# Nanobody design against a DUF3006 protein

The target is a DUF3006 domain-containing protein from Oceanobacillus iheyensis: MKGIIDRFEKDFAVILVEEQQKEYVLQKSNLPTGCTINSVVQIDERNGQLHVTLDYQQKKQLQDKATALRKALLNKKNPSKLKRKK

The starting binder is a nanobody (VHH): QVQLQESGGGLVQAGGSLRLSCAASGRTSSIVLMGWFRKAPGKEREFVAAIFWPDDRTYYADSVKGRFAFSRDNAKNTVYLQMNSLKPEDTAVYYCVAAEYFGGGIKPASSYSYWGQGTQVTVSS

Predicted starting complex, target first:
Amino acid sequence: MKGIIDRFEKDFAVILVEEQQKEYVLQKSNLPTGCTINSVVQIDERNGQLHVTLDYQQKKQLQDKATALRKALLNKKNPSKLKRKK
Amino acid sequence: QVQLQESGGGLVQAGGSLRLSCAASGRTSSIVLMGWFRKAPGKEREFVAAIFWPDDRTYYADSVKGRFAFSRDNAKNTVYLQMNSLKPEDTAVYYCVAAEYFGGGIKPASSYSYWGQGTQVTVSS
Repeated sequence: MKGIIDRFEKDFAVILVEEQQKEYVLQKSNLPTGCTINSVVQIDERNGQLHVTLDYQQKKQLQDKATALRKALLNKKNPSKLKRKK
Repeated sequence: QVQLQESGGGLVQAGGSLRLSCAASGRTSSIVLMGWFRKAPGKEREFVAAIFWPDDRTYYADSVKGRFAFSRDNAKNTVYLQMNSLKPEDTAVYYCVAAEYFGGGIKPASSYSYWGQGTQVTVSS
């Protein structure tokens, strides 16, 4: 699945995944070298691990989708879905 | 890798209390979520509680809400599960678990990369 790095908070990175309409949180140190805010990443969730790789070719399309998702989340008085899920 | 070591299990009478501890060692800087599962004979593994590392939010199974309290000690990479008002149905092997990511909600057992050896909790009537 495809994601975009939305922000860094202290030692954590937040990745937006439009396909699932949610955020993923992981340690910055677990990101591949070269990840910055707005980097496009491929995410593969297997066997309790999250594999994150850079994807340069889809950056523009996913950045537009991430902008729309940020607006949708803010319009809902936007608690992170991470903060609200059991 | 991350190693998890539980302690604090034992035998207690119904209505009693126990405090479980789990110490994490190794590459603990990769952890985003820690928690507890339990396995009783004849039942599937059941989520008990979890703590979200970035802001210390806690999550509880409905069966333990109000009786169990999850906390952590950042200085020692240790988490605690205070279990009060114990019932015979709380009897199980309790496993400490850890994950390197959080995508929202209660996660299934297969989403946790690291598991402790388990500690037995037995609640007699």

The site centers on a target strand running from Lys22 to Gln27, flanked by Phe12 and by the stretch from Glu45 to Leu50. Numbering is sequential along each chain, with no antibody scheme applied. All structures and binding effects here are computed estimates that only experiments could confirm.

At the start, the binder's CDR1 loop hydrogen bonds to target Gln27 through the backbone of Ser29 and Ile31. Binder Val32, Trp53 and Pro54 gather around target Phe12. In CDR3, Phe102 pairs backbone to backbone with target Val25, while Tyr101 lies against target Tyr24 and hydrogen bonds to Glu45. Each variant mutates the working design, the best binder so far, and is compared with it.

## CDR2 and CDR3 along the target strand

Should the binder carry phenylalanine 52 to valine and glycine 103 to leucine, its predicted affinity falls. Binder Phe52 rests on target Val25, and the Gly103 backbone hydrogen bonds to target Lys22. The variant yields no reliable pose, so the smaller side chain at 52 and the added bulk at 103 both remain suspects.

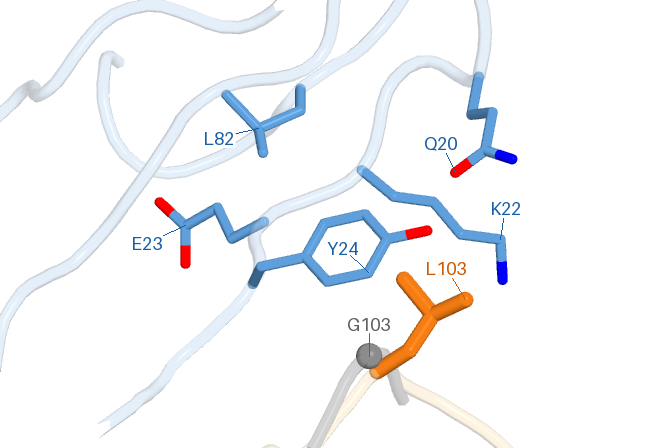
Glycine 103 to leucine near target Lys22, Glu23 and Tyr24, with the old side chain in gray, the new in orange and the target in blue. In every panel, a dashed line is a polar contact in that particular model; the discussion ignores those that don't recur across predictions.

With the working design as the baseline, tryptophan 53 to tyrosine plus glycine 103 to serine raises predicted affinity. Tyr53 keeps an aromatic ring against target Phe12, while Ser103 exchanges the backbone bond to target Lys22 for contact with Tyr24. A small side chain may fit well there, though either mutation could account for the gain. Both are carried forward.

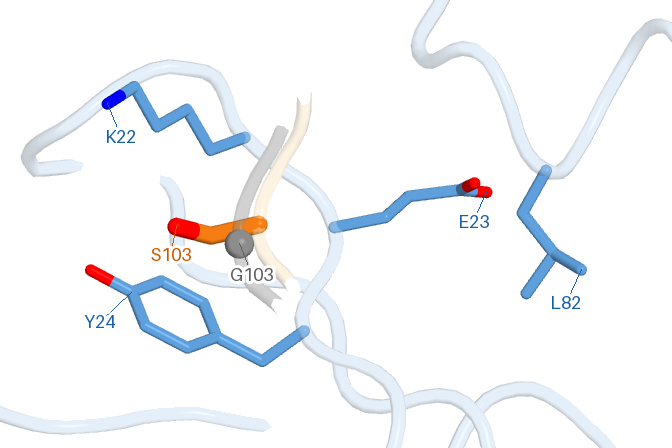
Glycine 103 to serine beside target Lys22, Glu23 and Tyr24.

In the modelled complex, the serine 110 to aspartate variant binds about as favorably as the working design. Ser110 only grazes target Gly48, and the aspartate finds no lasting partner, which suggests a peripheral position. Binder Tyr53 also loses contact with target Phe12, at no evident cost. Ser110 stays.

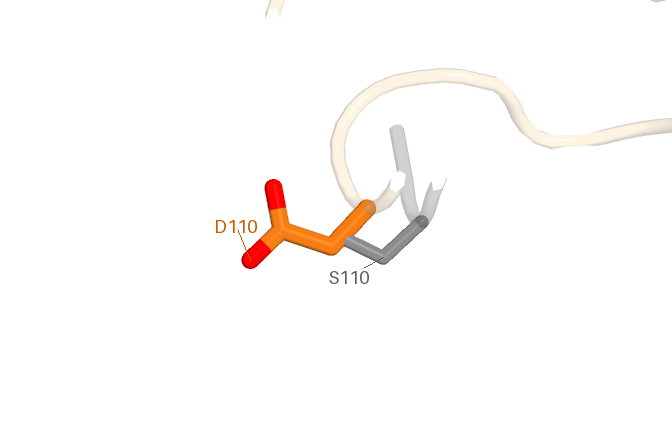
Serine 110 to aspartate, with no target residue near enough to draw.

Phenylalanine 102 to leucine helps predicted binding greatly. The backbone bond to target Val25 persists, and binder Ser113 now packs against target Gly48. The smaller, still nonpolar leucine may let CDR3 settle more comfortably, but the contacts hardly explain so large a gain. Leu102 joins the working design.

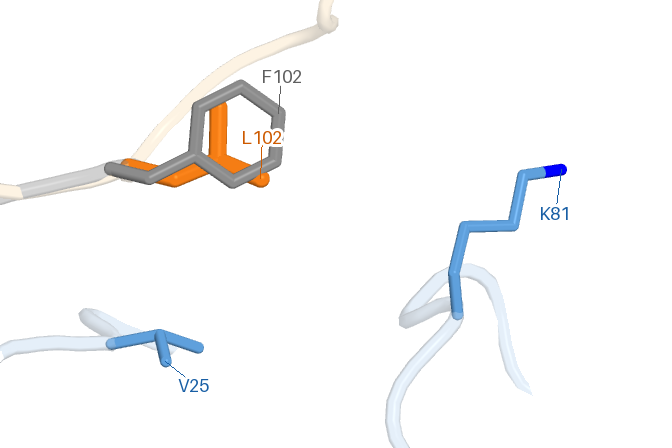
Phenylalanine 102 to leucine near target Val25 and Lys81.

## CDR1 and CDR2 around Gln27 and Phe12

Assuming the binder acquires isoleucine 31 to phenylalanine and tyrosine 59 to isoleucine, the complex is expected to be less stable. Position 31 keeps its backbone bond to target Gln27, but position 59 loses contact with target Lys81. CDR2 also rearranges: binder Phe52 moves from target Val25 to Phe12, which Tyr53 and Pro54 leave. New CDR1 contacts with target Gln49 and Asn30 apparently do not compensate, and neither mutation is kept.

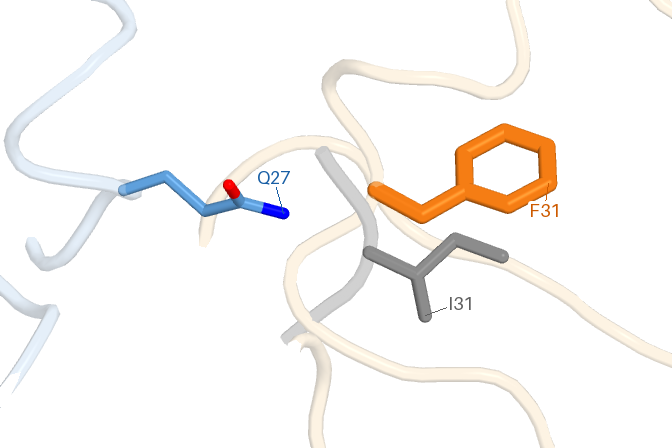
Isoleucine 31 to phenylalanine beside target Gln27.

If the binder carries serine 29 to alanine and isoleucine 31 to arginine, its predicted affinity falls sharply. Both original residues bond to target Gln27 through the backbone, and the variant has no dependable pose. Losing a hydroxyl or introducing a long, charged side chain might unsettle CDR1, but the two effects cannot be separated.

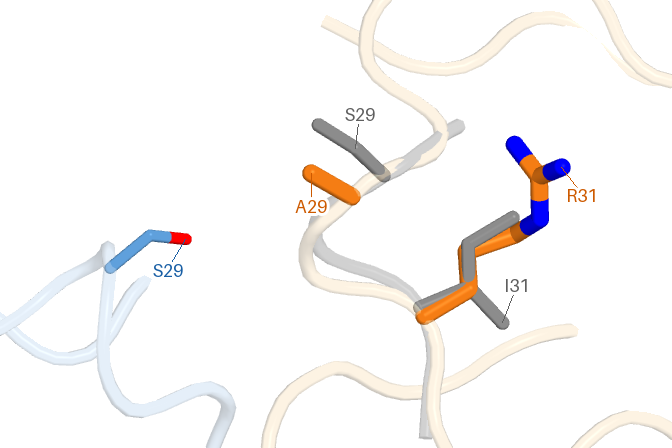
Serine 29 to alanine and isoleucine 31 to arginine, overlaid on the earlier pose near the target's own Ser29.

Phenylalanine 52 to lysine together with proline 54 to isoleucine keeps predicted affinity near baseline. Position 52 gives up target Val25 and Lys81 without finding another steady partner. Ile54 retains target Phe12 and trades Leu82 for Glu9. A loss at one position may offset a gain at the other, and the working design is unchanged.

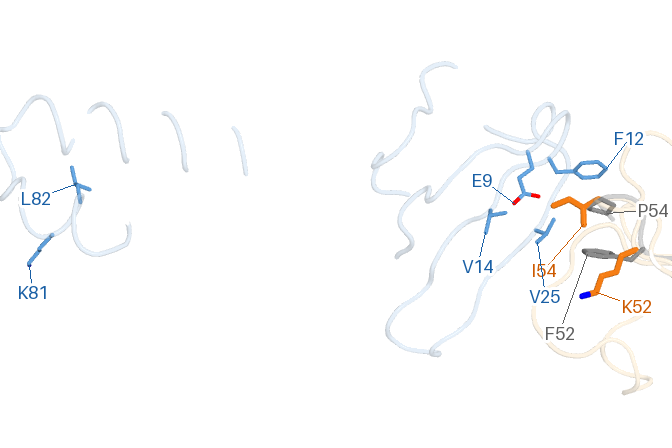
Phenylalanine 52 to lysine and proline 54 to isoleucine near target Glu9, Phe12, Val25 and Lys81.

The phenylalanine 52 to leucine variant is modelled to bind far less favorably than the working design. Leu52 sits on target Phe12 instead of Val25 and Lys81. Binder Pro54 picks up target Asp11, but Ser29, Val32 and Tyr53 lose their contacts with target Gln27, Leu26 and Phe12, respectively. Since lysine is tolerated here alongside Ile54, the cost may come from this wider shift more than from losing the ring itself.

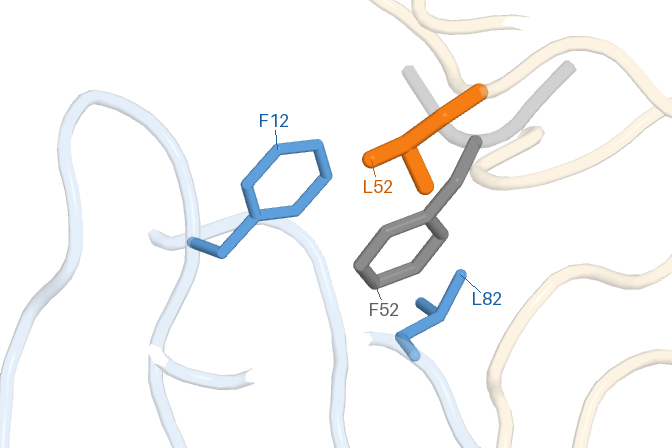
Phenylalanine 52 to leucine near target Phe12 and Leu82, with the old binder overlaid on the new pose.

## CDR3 and CDR1 from Tyr24 to Gln49

Serine 29 to alanine combined with serine 103 to tyrosine badly hurts predicted binding. Ala29 preserves the backbone bond to target Gln27, and Tyr103 extends beyond target Tyr24 to Gln20 and Lys22. Meanwhile, binder Tyr101 loses target Gln49, which binder Arg27 now touches. The large ring may displace CDR3, although Ala29 could also be responsible.

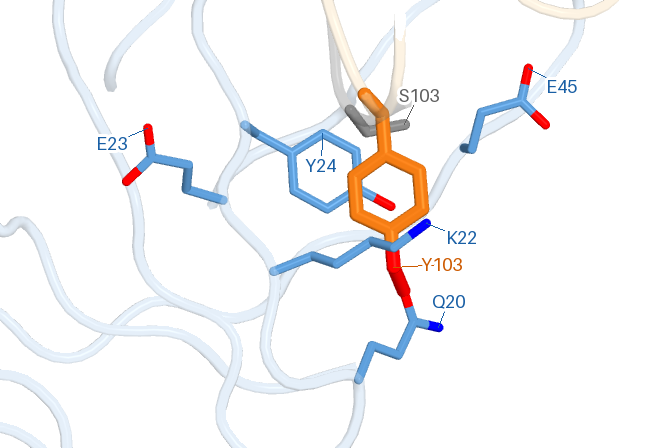
Serine 103 to tyrosine among target Gln20, Lys22, Tyr24 and Glu45.

Assuming the binder acquires glutamate 100 to leucine, the complex is predicted to be about as stable as before. Both side chains only skim the target around Leu26, Gly48 and Gln49, so the charge seems dispensable. Binder Tyr114 gains contact with target Gly48 and a hydrogen bond to the Asn47 backbone, without a clear benefit. Glu100 stays.

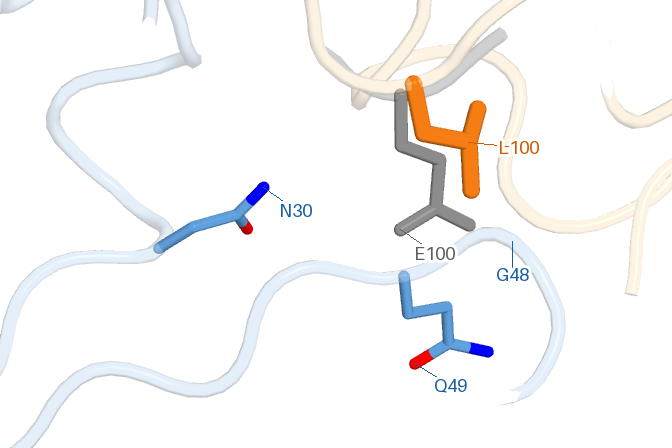
Glutamate 100 to leucine near target Asn30, Gly48 and Gln49.

Should the binder carry serine 30 to glycine and tyrosine 114 to isoleucine, its expected affinity drops steeply. Glycine lacks the hydroxyl with which Ser30 can bond to target Asn30, and that hydrogen bond disappears. Ile114 loses the tyrosine's light contact with target Asn47, Gly48 and Gln49, and binder Tyr53 leaves target Phe12. A more flexible CDR1 may contribute, but neither mutation is isolated.

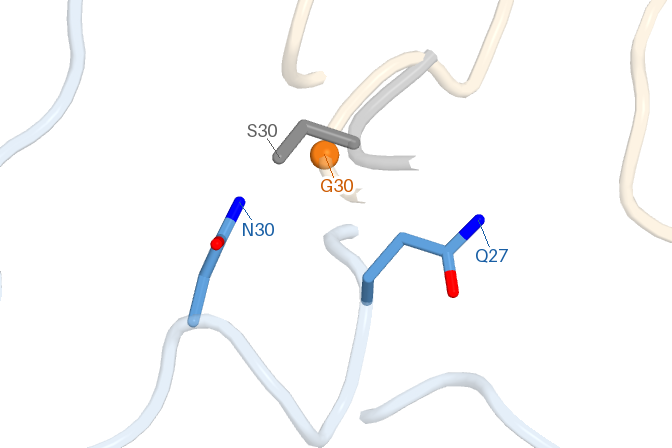
Serine 30 to glycine beside target Gln27 and Asn30.

Against the working design, valine 32 to glutamine lowers predicted affinity by a wide margin. Val32 nestles against target Phe12 and Leu26, and the variant produces no trustworthy pose. A longer side chain with a polar amide probably suits this nonpolar spot poorly.

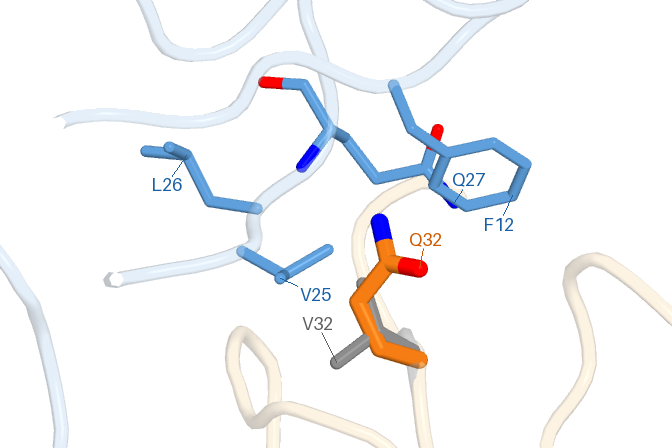
Valine 32 to glutamine, overlaid on the earlier pose near target Phe12, Val25, Leu26 and Gln27.

In the computed complex, the variant with glutamate 100 to tyrosine and isoleucine 106 to glutamine binds much less favorably. The original contacts are slight, with Glu100 brushing the target around Leu26 and Gln49, and Ile106 brushing target Lys81. No credible pose emerges, and these contacts do not explain the loss or show which mutation causes it.

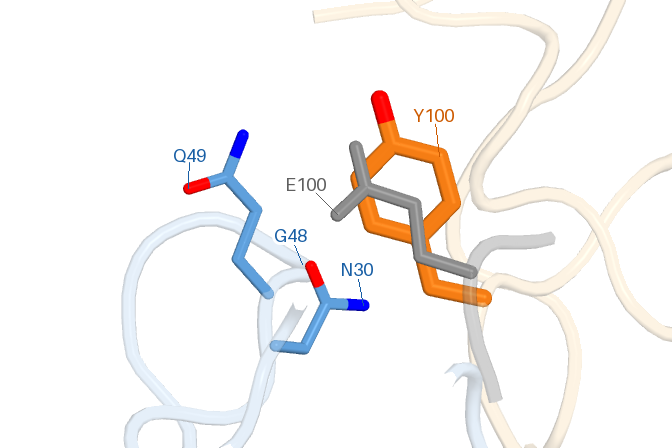
Glutamate 100 to tyrosine near target Asn30, Gly48 and Gln49.

Serine 113 to asparagine severely hurts predicted binding. Both residues lie against target Gly48, so the contacts offer no explanation. There may simply be little room for the larger amide against this target loop.

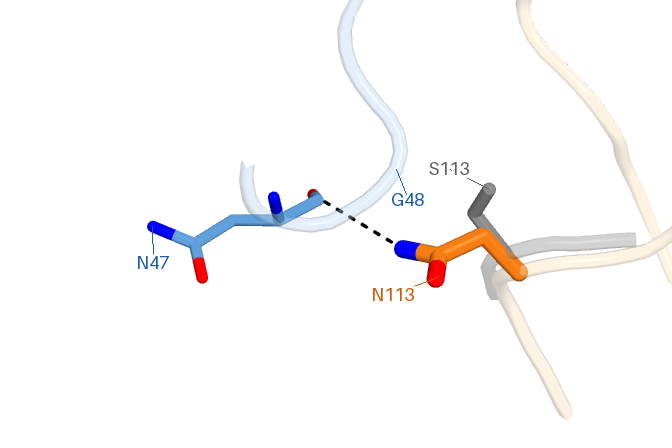
Serine 113 to asparagine beside target Asn47 and Gly48.

## The Phe12 patch and the neighboring strand

If the binder acquires proline 54 to aspartate, the complex is expected to be much less stable. Pro54 packs against target Phe12 and Leu82, whereas the variant has no convincing pose. Burying a carboxylate against those nonpolar side chains is likely costly, and the acidic target Glu9 is also nearby.

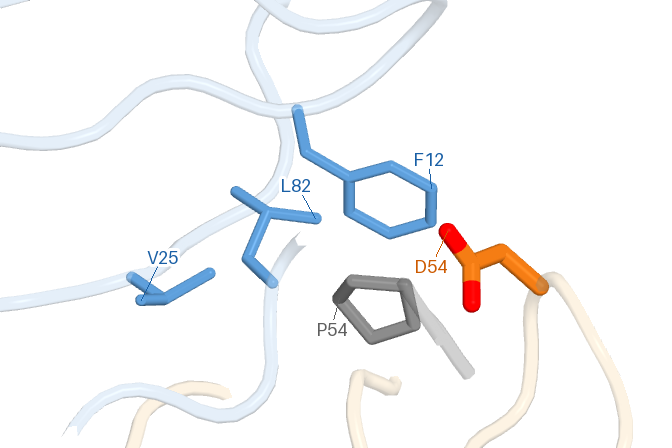
Proline 54 to aspartate, overlaid on the earlier pose near target Phe12, Val25 and Leu82.

Should the binder carry serine 103 to methionine, its predicted affinity falls. Met103 reaches target Lys22 as well as Tyr24, but binder Ser29 loses its bond to target Gln27, and Val32 leaves target Phe12 and Leu26. Binder Arg27, Phe52 and Pro54 find new partners, suggesting a shifted pose. Together with the leucine and tyrosine variants, this points to a preference for small residues at 103.

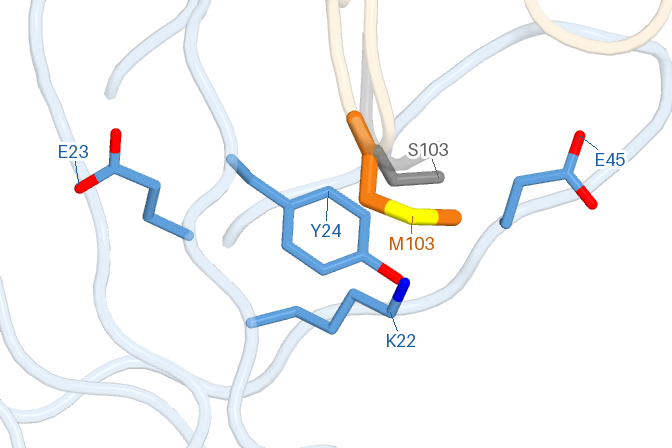
Serine 103 to methionine among target Lys22, Glu23, Tyr24 and Glu45.

With the working design as the baseline, proline 54 to isoleucine plus glutamate 100 to phenylalanine raises predicted affinity. Ile54 spans target Glu9, Phe12 and Val25, while Phe100 only lightly touches target Val25 and Leu26. Binder Leu102 now packs on target Val25, and Gly104 adds a backbone pairing with target Glu23. These gains seem to outweigh binder Phe52 leaving target Val25, Ser113 no longer packing on target Gly48, and binder Lys107 approaching the like-charged target Lys22. Both mutations are kept, though their separate contributions are unknown.

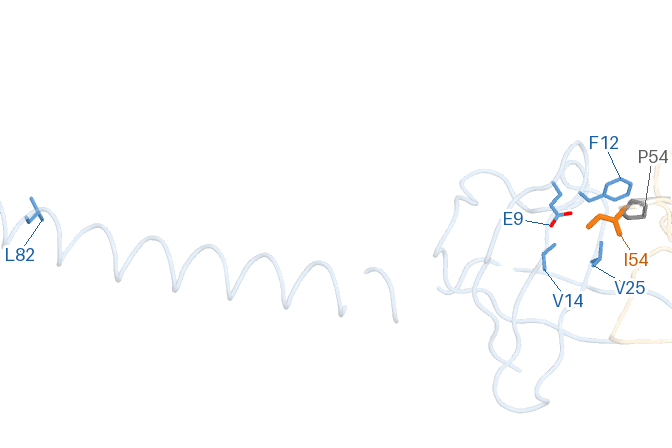
Proline 54 to isoleucine near target Glu9, Phe12, Val14 and Val25.

## What the target wants

The best design carries Tyr53, Ile54, Phe100, Leu102 and Ser103. It is predicted to bind far better than the starting nanobody, with moderate confidence in the modelled interface.

Its sequence is: QVQLQESGGGLVQAGGSLRLSCAASGRTSSIVLMGWFRKAPGKEREFVAAIFYIDDRTYYADSVKGRFAFSRDNAKNTVYLQMNSLKPEDTAVYYCVAAFYLSGGIKPASSYSYWGQGTQVTVSS

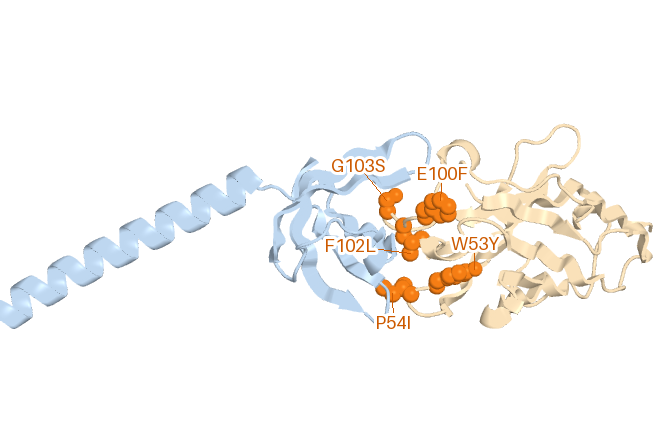
The final complex, with the target in pale blue, the binder in pale orange and side chains that differ from the start as orange spheres.

The predictions favor a CDR3 that pairs with the target strand, through binder 102 at target Val25 and binder 104 at target Glu23. Leucine at 102 is the clearest single improvement, and a small serine suits 103. Binder Tyr101 bridges target Tyr24 and the Glu45 to Leu50 stretch, although no variant tests it.

Around target Phe12, the models favor nonpolar packing from binder Val32, Tyr53 and Ile54. Polar contacts hold the edges: the backbone of binder 29 and 31 bonds to target Gln27, Ser30 to target Asn30, Ser113 to the backbone of target Asn47 and Gly48, and Tyr114 to target Gln49. Position 100 accepts leucine, or phenylalanine alongside Ile54.

The predictions argue against glutamine at binder 32, leucine at 52, aspartate at 54, bulk at 103 and asparagine at 113. They also disfavor side chains that gain local contacts while pulling CDR1 and CDR2 away from their partners on the target.